User: How does this antibody Fv sit on its target, thioredoxin?

Target: MALEITDATFEEVVLKSDKPVLVDFWAVWCGPCKMLAPVVSELSADFEGKAVIGKVDVDNNQEFASKYGIRNIPTVLVFKNGEVVGRQVGVAPKKAYEDLINEAL

Starting design: VH: QVQLQQSGPRLVRPSQTLSLTCAISGDSLSSSIKFVSWIRQSPSRGLEWLGRTLIGYKIRNYYAVSVKSRITVNPDTSRNQFTLQLNSVTPEDTALYYCAREIHSNYGFITIDYWGQGTLVTVSS VL: QSALTQPASVSGSPGQSITISCTGTSSDIDLLEGVSWYQQHPDKAPKVLLYDVSKRPSGVSSRFSGSKSGNTASLTISGLQAEDQADYHCSSPESIFHWVFGGGTKLTVL

Predicted complex (target, then binder):
């Protein structure tokens, strides 16, 4: 299960993490975001203990979506040591996300 | 045939609340219109986007940082209207105010396709 | 200060082509991927001319065209006509929540 990340938790969960963090920026009105949701859930299980897999509902959490210039959703960012090291805009095959996480391990 | 018609007072005193209403014809806030916005225009700042209201499953407001402490937008889907309230105005809030509709894809925002006629609001004593 | 910069004015003669620029103030190339252009005649509301850099809504003349290169988007008006005299604004999504507008360009015809 992907971790719910909020404006209040983003700094601690994402920026201060000792593991790579994949963040899925999404909204309920976004059809393609719904197509990506099962893939993100699989990644959460596959990388348990190795990376944090989370999601940000941009409708209810605006601060970091704005800070990282999210213009389209879904957008996935991968963080390592508080820095963006990977980015995927739009829906891609699961392997694309796996590659981004593996490169940050 | 979509038209946005604005109304509201044109003179507001400093420290008071500016209030404008936008009524929509040729479309519906309750069924097809999902995103509406307010934009203002002044000689010193040009066009300035103030905020957007998402009207859908839940109502959500997104406000420009410059005004977010003072702005409220209230949709009334039963009257096919939405209102802007801007509190604690100063002469720097003097501008031509527009309401607008935004077109969005499933991926994000595309453009602003319909604008109201504009309401010049003067803030002075 | 806007993140998008436009020249304050441009001028041209009937029949000429003119170009109006819209430049990002940062190195963020993606800022201009969703640029729109609006035409505004005196005492009128803006009207969309182009969106997504180069796409024209139905009813907009093919004399209006758009392009992007690096950190600059361009509106080109070919076969300039007197009724093209107006203010022209660019805009783009700064984020999924926010629009940003350029300062506007006044086009004078002859």
């Amino acid at each position: 299960m992907a971790l719910e990340i909020t404006d209040a938790t983003f700094e601690e969960v994402v920026l201060k993490s000792d593991k790579p963090v994949l963040v899925d920026f999404w909204a309920v009105w976004c059809g393609p975001c719904k197509m990506l949701a099962p893939v993100v859930s699989e990644l959460s299980a596959d990388f348990e203990g190795k990376a944090v897999i989370g999601k940000v509902d941009v409708d209810n959490n605006q601060e970091f979506a704005s800070k990282y210039g999210i213009r389209n959703i879904p957008t996935v960012l991968v963080f390592k040591n508080g820095e963006v090291v990977g980015r995927q805009v739009g829906v891609a095959p699961k392997k694309a996300y796996e590659d981004l996480i593996n490169e940050a391990l | 045939q979509v038209q946005l018609q604005q109304s509201g007072p044109r003179l507001v005193r400093p420290s008071q609340t500016l209030s404008l209403t936008c009524a929509i014809s040729g479309d519906s806030l309750s069924s097809s219109i999902k995103f509406v916005s307010w934009i203002r225009q002044s000689p010193s700042r040009g066009l300035e986007w103030l905020g957007r209201t998402l009207i859908g499953y839940k109502i959500r407001n997104y406000y420009a940082v410059s005004v977010k402490s003072r702005i409220t937008v209230n949709p009334d889907t039963s009257r096919n209207q939405f209102t802007l309230q801007l509190n604690s105005v100063t002469p720097e809030d003097t501008a031509l105010y527009y309401c607008a509709r935004e077109i969005h894809s499933n991926y994000g925002f595309i453009t602003i396709d319909y604008w109201g006629q504009g309401t010049l609001v003067t803030v002075s004593s | 200060q806007s993140a998008l910069t436009q020249p304050a004015s441009v001028s041209g003669s009937p029949g000429q082509s003119i170009t109006i620029s819209c430049t990002g103030t940062s190195s963020d190339i993606d800022l201009l991927e969703g640029v729109s252009w609006y035409q505004q005649h005196p005492d009128k509301a803006p009207k969309v001319l182009l969106y997504d850099v180069s796409k024209r809504p139905s009813g907009v003349s093919s004399r209006f065209s758009g392009s992007k290169s690096g950190n600059t988007a361009s509106l080109t008006i070919s076969g300039l006509q007197a009724e093209d005299q107006a203010d022209y604004h660019c805009s783009s999504p700064e984020s999924i929540f926010h629009w940003v507008f350029g300062g506007g360009t006044k086009l004078t015809v002859l």

Reply: The structures and outcomes here are computational predictions, not measurements. Numbering runs sequentially along each chain; H: and L: mark the antibody's heavy and light chains, and target residues have no prefix.

In CDR-H3, H:N106 and H:Y107 rest against P32, and H:Y107 pairs backbones with I73. H:R60 and H:Y62 meet D59. In CDR-L3, L:I96 lies against W29, R71 and I73, and L:F97 against V58, Q62 and A65. In CDR-L1, L:D28 and L:D30 form salt bridges with R71 and R87, respectively.

User: What do H:R60Y and H:N106D do?

Reply: The variant ties with the start in silico and is not kept. Tyrosine trades a hydrogen bond to N60 for packing, while aspartate still rests on P32.

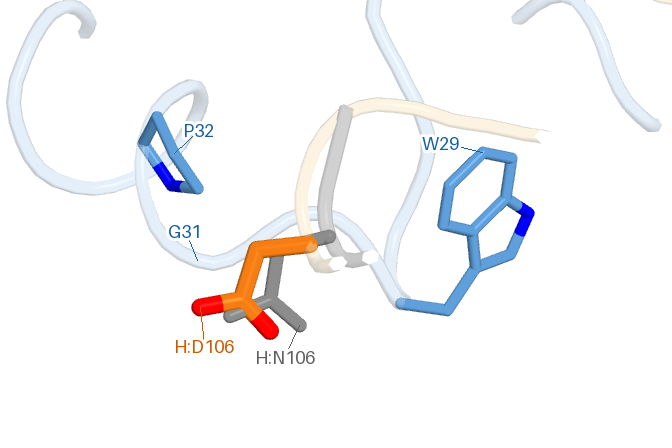
H:N106D near W29, G31 and P32, with the old side chain gray, the new one orange and target residues blue. Here and below, any dashes link polar atoms that lie close in one sampled model; the text counts only contacts that most of the models share.

User: And H:R60G, L:D30I and L:F97I?

Reply: This underperforms the start, with no reliable pose. Glycine cannot reach N60 and isoleucine cannot form the R87 salt bridge, so lost polar contacts may contribute.

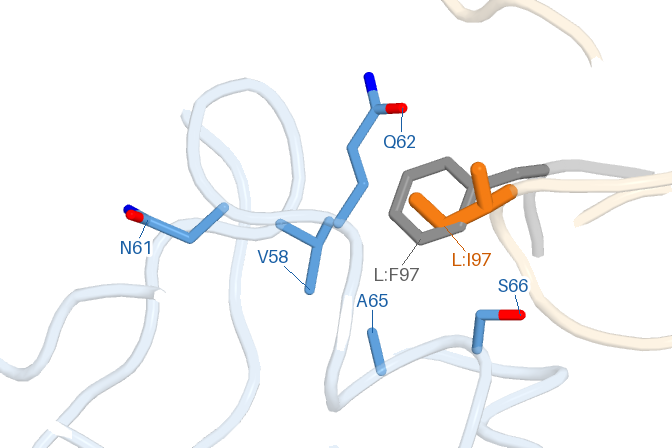
L:F97I beside V58, Q62 and A65.

User: What about L:E94L?

Reply: It comes out level, so the start stays. Glutamate bonds to R71 through its backbone, whereas leucine only grazes G69 and R71, suggesting that the acid is dispensable.

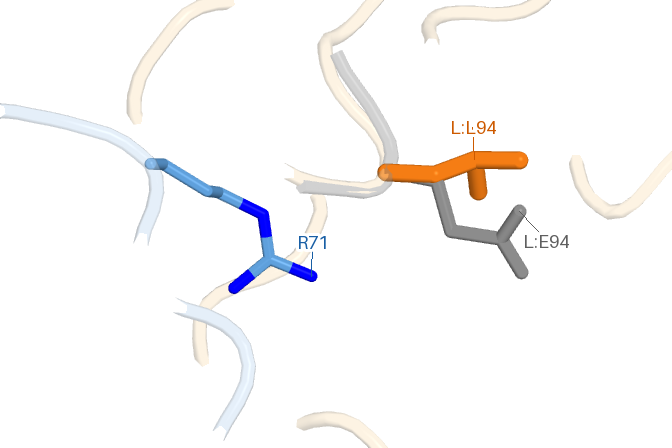
L:E94L next to R71.

User: What happens with L:F97Y?

Reply: It far outperforms the start in silico and becomes the best design so far. The ring leaves V58, Q62 and A65 for W29 and gains a hydrogen bond to D59, plausibly because its new hydroxyl suits that carboxylate. The pose also shifts, bringing H:I33 and H:L54 onto W29 while H:Y62 loses its own bond to D59.

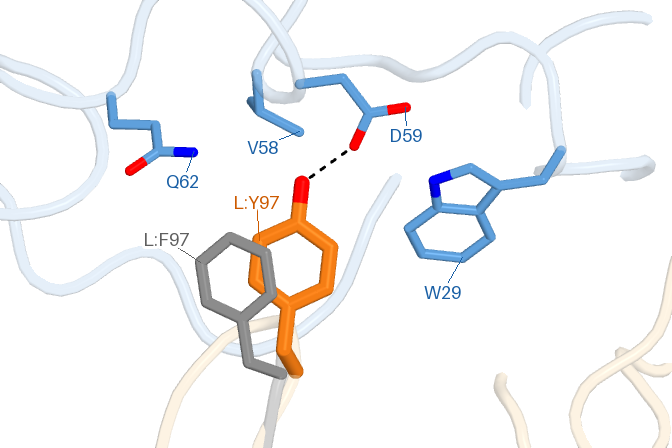
L:F97Y with W29, V58, D59 and Q62, the old binder overlaid on the new pose.

User: Suppose H:L54M and H:N106V are added.

Reply: The pair underperforms the best design so far by a wide margin. Beforehand, H:L54 lies against W29 and H:N106 skims P32 and M35. The variant has no dependable pose, so contacts cannot settle the cause.

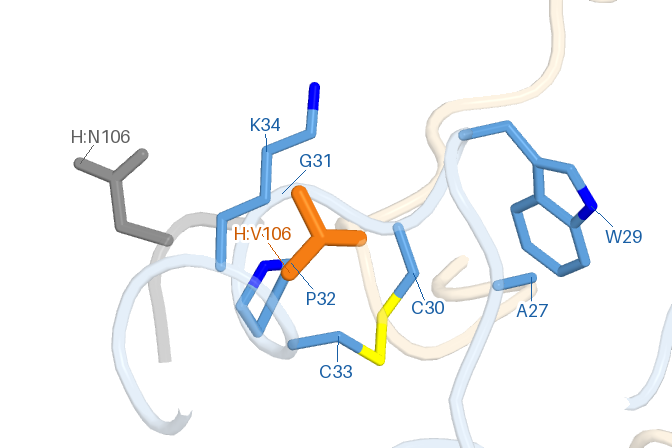
H:N106V near W29, C30 and P32, the variant overlaid on the earlier pose.

User: How about H:G56Y, H:R60F and H:F109Y?

Reply: Together they underperform. In a shifted pose, H:Y56 reaches V28 and H:F60 covers D59 and N60, but H:Y109 gives up phenylalanine's contacts with N72, I73, V89 and G90. H:L54 also leaves W29, so the losses may outweigh the gains.

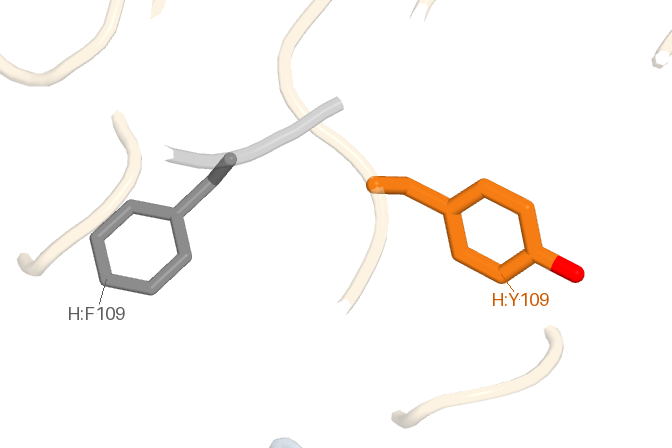
H:F109Y, the old binder overlaid on the new pose, with no target residue close enough to draw.

User: And H:F35G, H:Y57F and L:I96M?

Reply: This set underperforms heavily and cannot be placed with confidence. H:F35 and L:I96 both touch W29 beforehand, and H:Y57 touches V28. Stripping a ring from beside W29 is one possible cause.

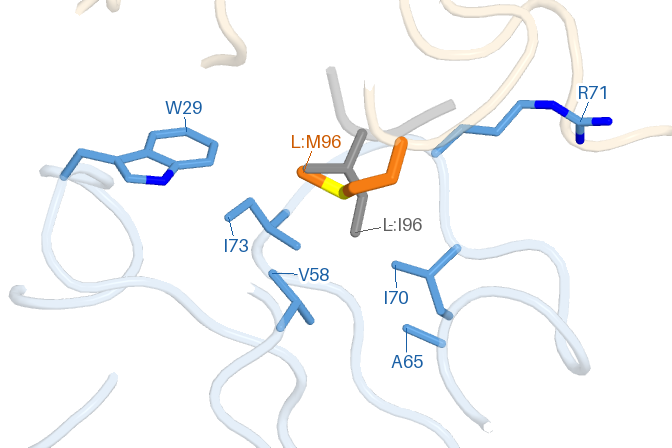
L:I96M among W29, V58, I70 and R71.

User: What does H:R60F do alone?

Reply: It underperforms in silico. Phenylalanine presses on D59 and N60, which arginine only brushes, but the pose moves and H:H104 leaves C30 and P32. A nonpolar ring may be a poor partner for this polar patch.

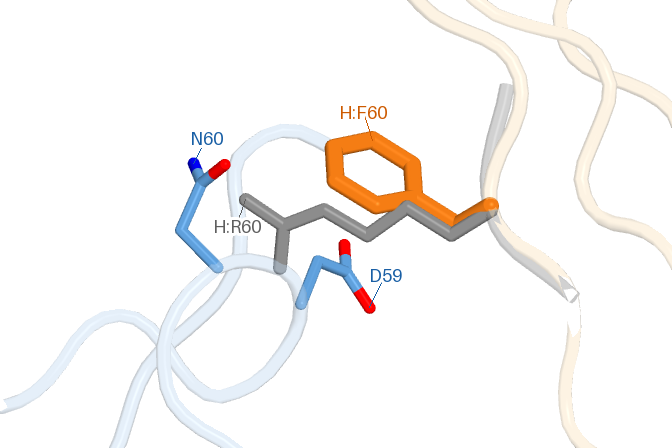
H:R60F by D59 and N60, the old binder overlaid on the new pose.

User: What about H:F35K with H:L54F?

Reply: That variant greatly underperforms. Both positions still touch W29, but H:Y107 loses M35 and H:F109 loses I73 and G90. Charge or extra bulk beside the tryptophan may unsettle the wider fit.

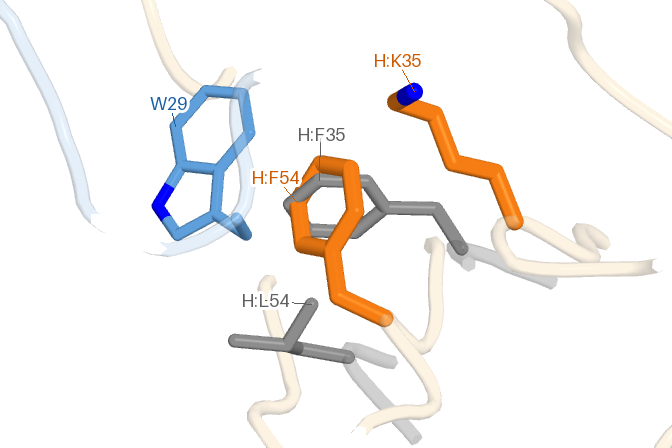
H:L54F and H:F35K around W29.

User: How do H:I33V, H:G56Y and H:H104Q fare?

Reply: They outperform the best design so far, and all three are carried forward. The smaller H:V33 lets go of W29, while H:Y56, replacing a glycine with no stable contact, covers V28 and W29 and hydrogen-bonds to K34. H:Q104 keeps P32 and exchanges histidine's packing against W29 and C30 for a bond to the I73 backbone. H:Y107 also pairs backbones with V91. The new bonds plausibly help, though no mutation can be credited alone.

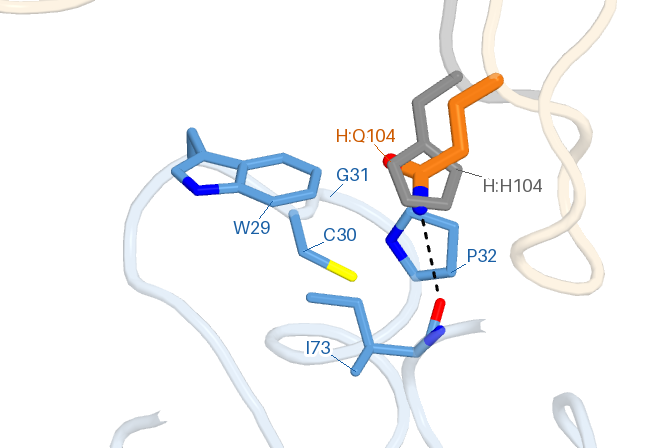
H:H104Q with W29, C30, P32 and I73.

User: And H:R60F, H:F109Y and L:S95T on that design?

Reply: The combination underperforms sharply. H:R60 now has a salt bridge with D59, and phenylalanine's loss of it is a likely cost. H:Y109 gives up G90 but bonds to the V89 backbone, while L:T95, like serine, only skims I70 and R71.

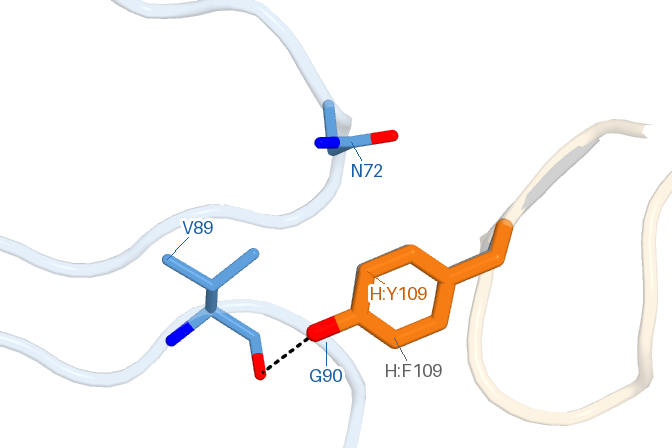
H:F109Y beside N72, V89 and G90.

User: What of H:N106L, L:G34A and L:Y97L?

Reply: In silico, they underperform. The first two positions remain at the interface's fringe. L:L97 still touches W29 but cannot hydrogen-bond to D59, which probably explains the decline.

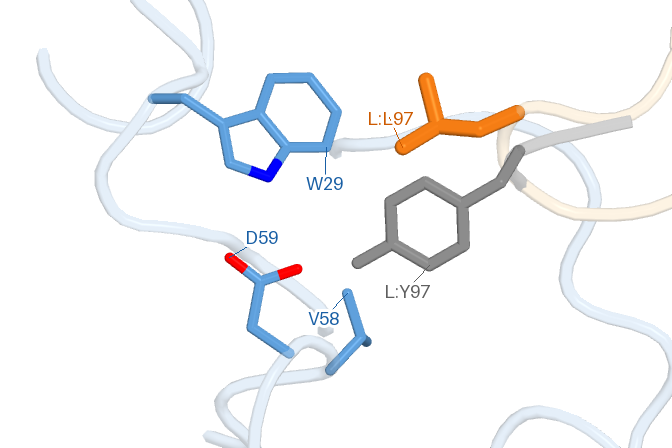
L:Y97L near W29, V58 and D59.

User: How about H:L54I with L:S95T?

Reply: This pair outperforms the best design so far and replaces it. H:I54 stays against W29, and L:T95 remains marginal near I70 and R71. Elsewhere, H:R60 gains W29 and L:I96 gains I73, while L:Y97 leaves W29. The beta-branched side chains may subtly reshape their loops, but their separate contributions are unknown.

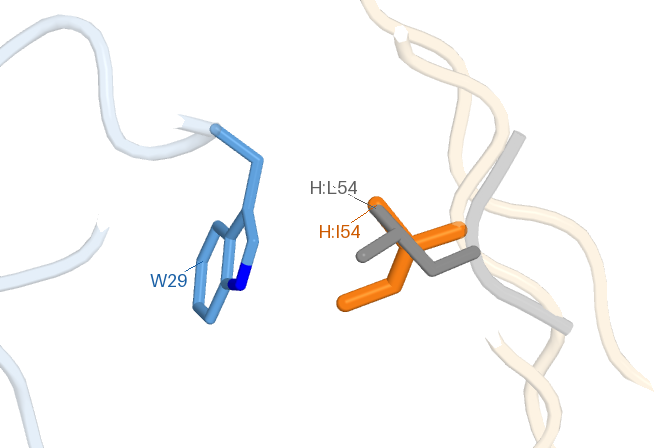
H:L54I next to W29.

User: What does L:P93L do?

Reply: It makes no real difference, so proline stays. Proline leans on R71, whereas leucine only grazes R71 and N72, suggesting that this packing is not essential.

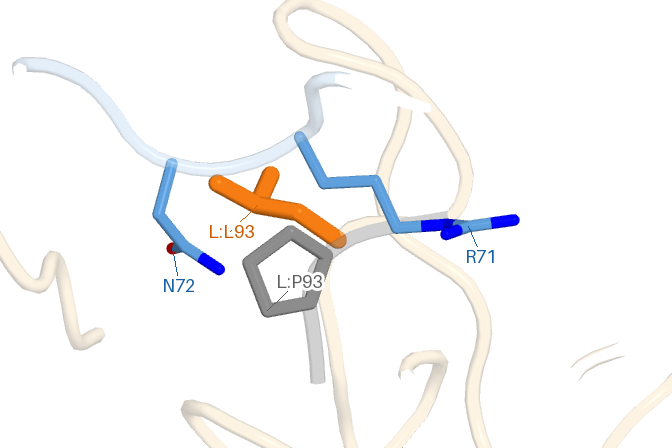
L:P93L by R71 and N72.

User: And H:N106S?

Reply: The result is a tie, and asparagine is retained. Both side chains scarcely reach P32 and V91, so there seems little to gain or lose.

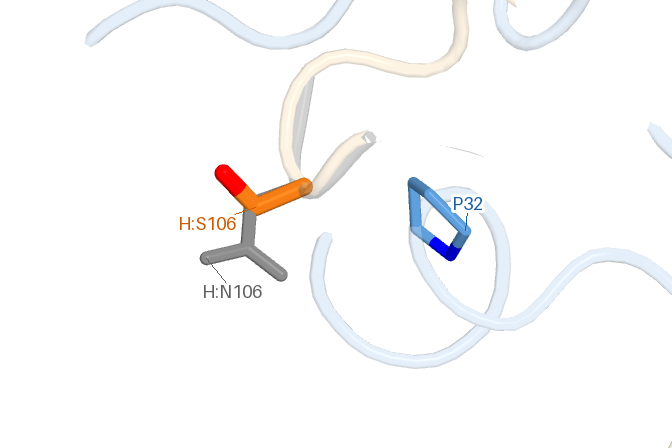
H:N106S near P32.

User: What happens with H:V33K, L:E33Q and L:P93Y?

Reply: The variant underperforms by a large margin. H:K33 gains packing and a hydrogen bond at W29, L:Q33 keeps V89, and L:Y93 adds N72 to R71. H:R60 loses W29 and H:F109 loses G90, but the contacts do not explain so large a drop.

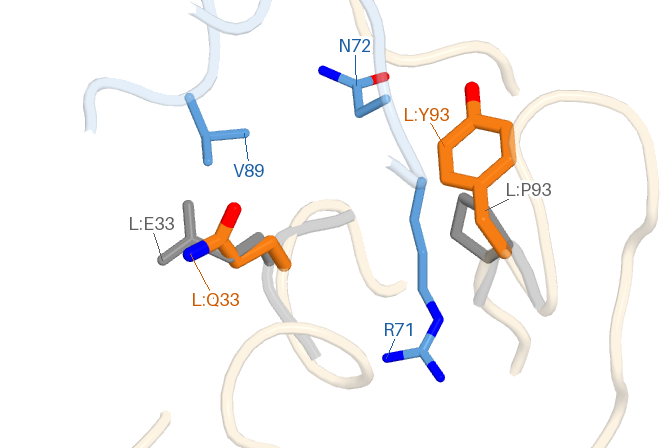
L:P93Y and L:E33Q with R71, N72 and V89.

User: What about L:E94D?

Reply: It matches the best design so far and is not adopted. The hydrogen bond to R71 persists, as expected for one made by the backbone.

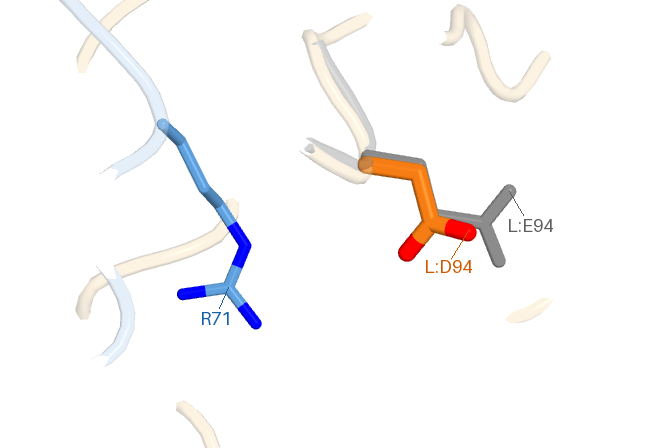
L:E94D beside R71.

User: And H:V33L with L:P93G?

Reply: These underperform in silico. Leucine makes fuller contact with W29 than valine, while glycine loses most of proline's contact with R71. Since leucine is tolerated in place of L:P93, glycine's flexibility is a likelier cost than lost packing, though H:V33L could also be responsible.

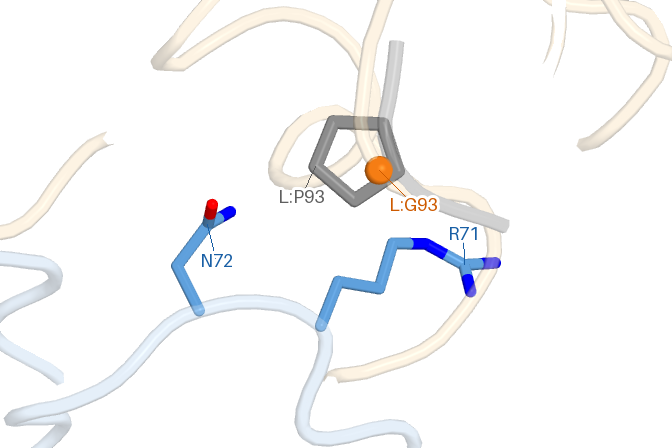
L:P93G near R71 and N72.

User: Which design is best overall?

Reply: The one carrying H:I33V, H:L54I, H:G56Y, H:H104Q, L:S95T and L:F97Y. It far outperforms the start in silico, with a confidently predicted interface.

Final design: VH: QVQLQQSGPRLVRPSQTLSLTCAISGDSLSSSVKFVSWIRQSPSRGLEWLGRTIIYYKIRNYYAVSVKSRITVNPDTSRNQFTLQLNSVTPEDTALYYCAREIQSNYGFITIDYWGQGTLVTVSS VL: QSALTQPASVSGSPGQSITISCTGTSSDIDLLEGVSWYQQHPDKAPKVLLYDVSKRPSGVSSRFSGSKSGNTASLTISGLQAEDQADYHCSSPETIYHWVFGGGTKLTVL

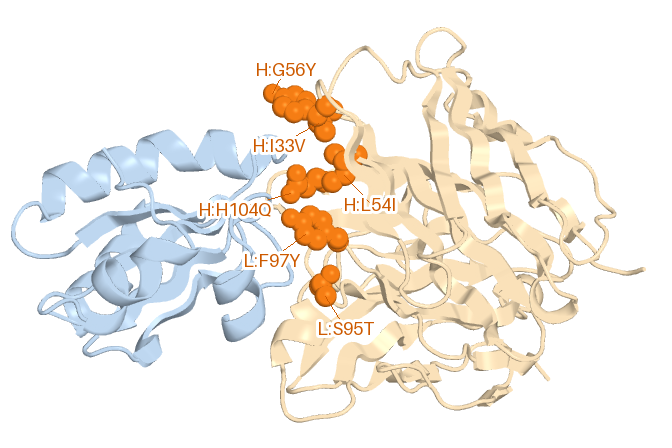
The final complex, with the target pale blue, the binder pale orange and side chains that differ from the start as orange spheres.

User: What does this target want from a binder?

Reply: The predictions favor aromatic and branched nonpolar side chains around W29, supplied by H:F35, H:I54, H:Y56 and L:I96. At D59 they favor polar partners: a positive charge from H:R60 and a hydrogen bond from L:Y97, the only improvement traced to a single mutation.

In CDR-H3, H:Q104 and H:Y107 hydrogen-bond to the target backbone at I73 and V91, while H:F109 covers N72, V89 and G90. The acids L:D28 and L:D30 complement R71 and R87. L:E94 and H:N106 tolerate the single mutations tried.

The predictions disfavor phenylalanine in place of H:R60. Less certainly, because these mutations come in groups, they also disfavor removing the H:F35 ring, adding a hydroxyl to H:F109, replacing L:Y97 with leucine and putting glycine at L:P93. Extra contacts alone do not ensure better predicted binding.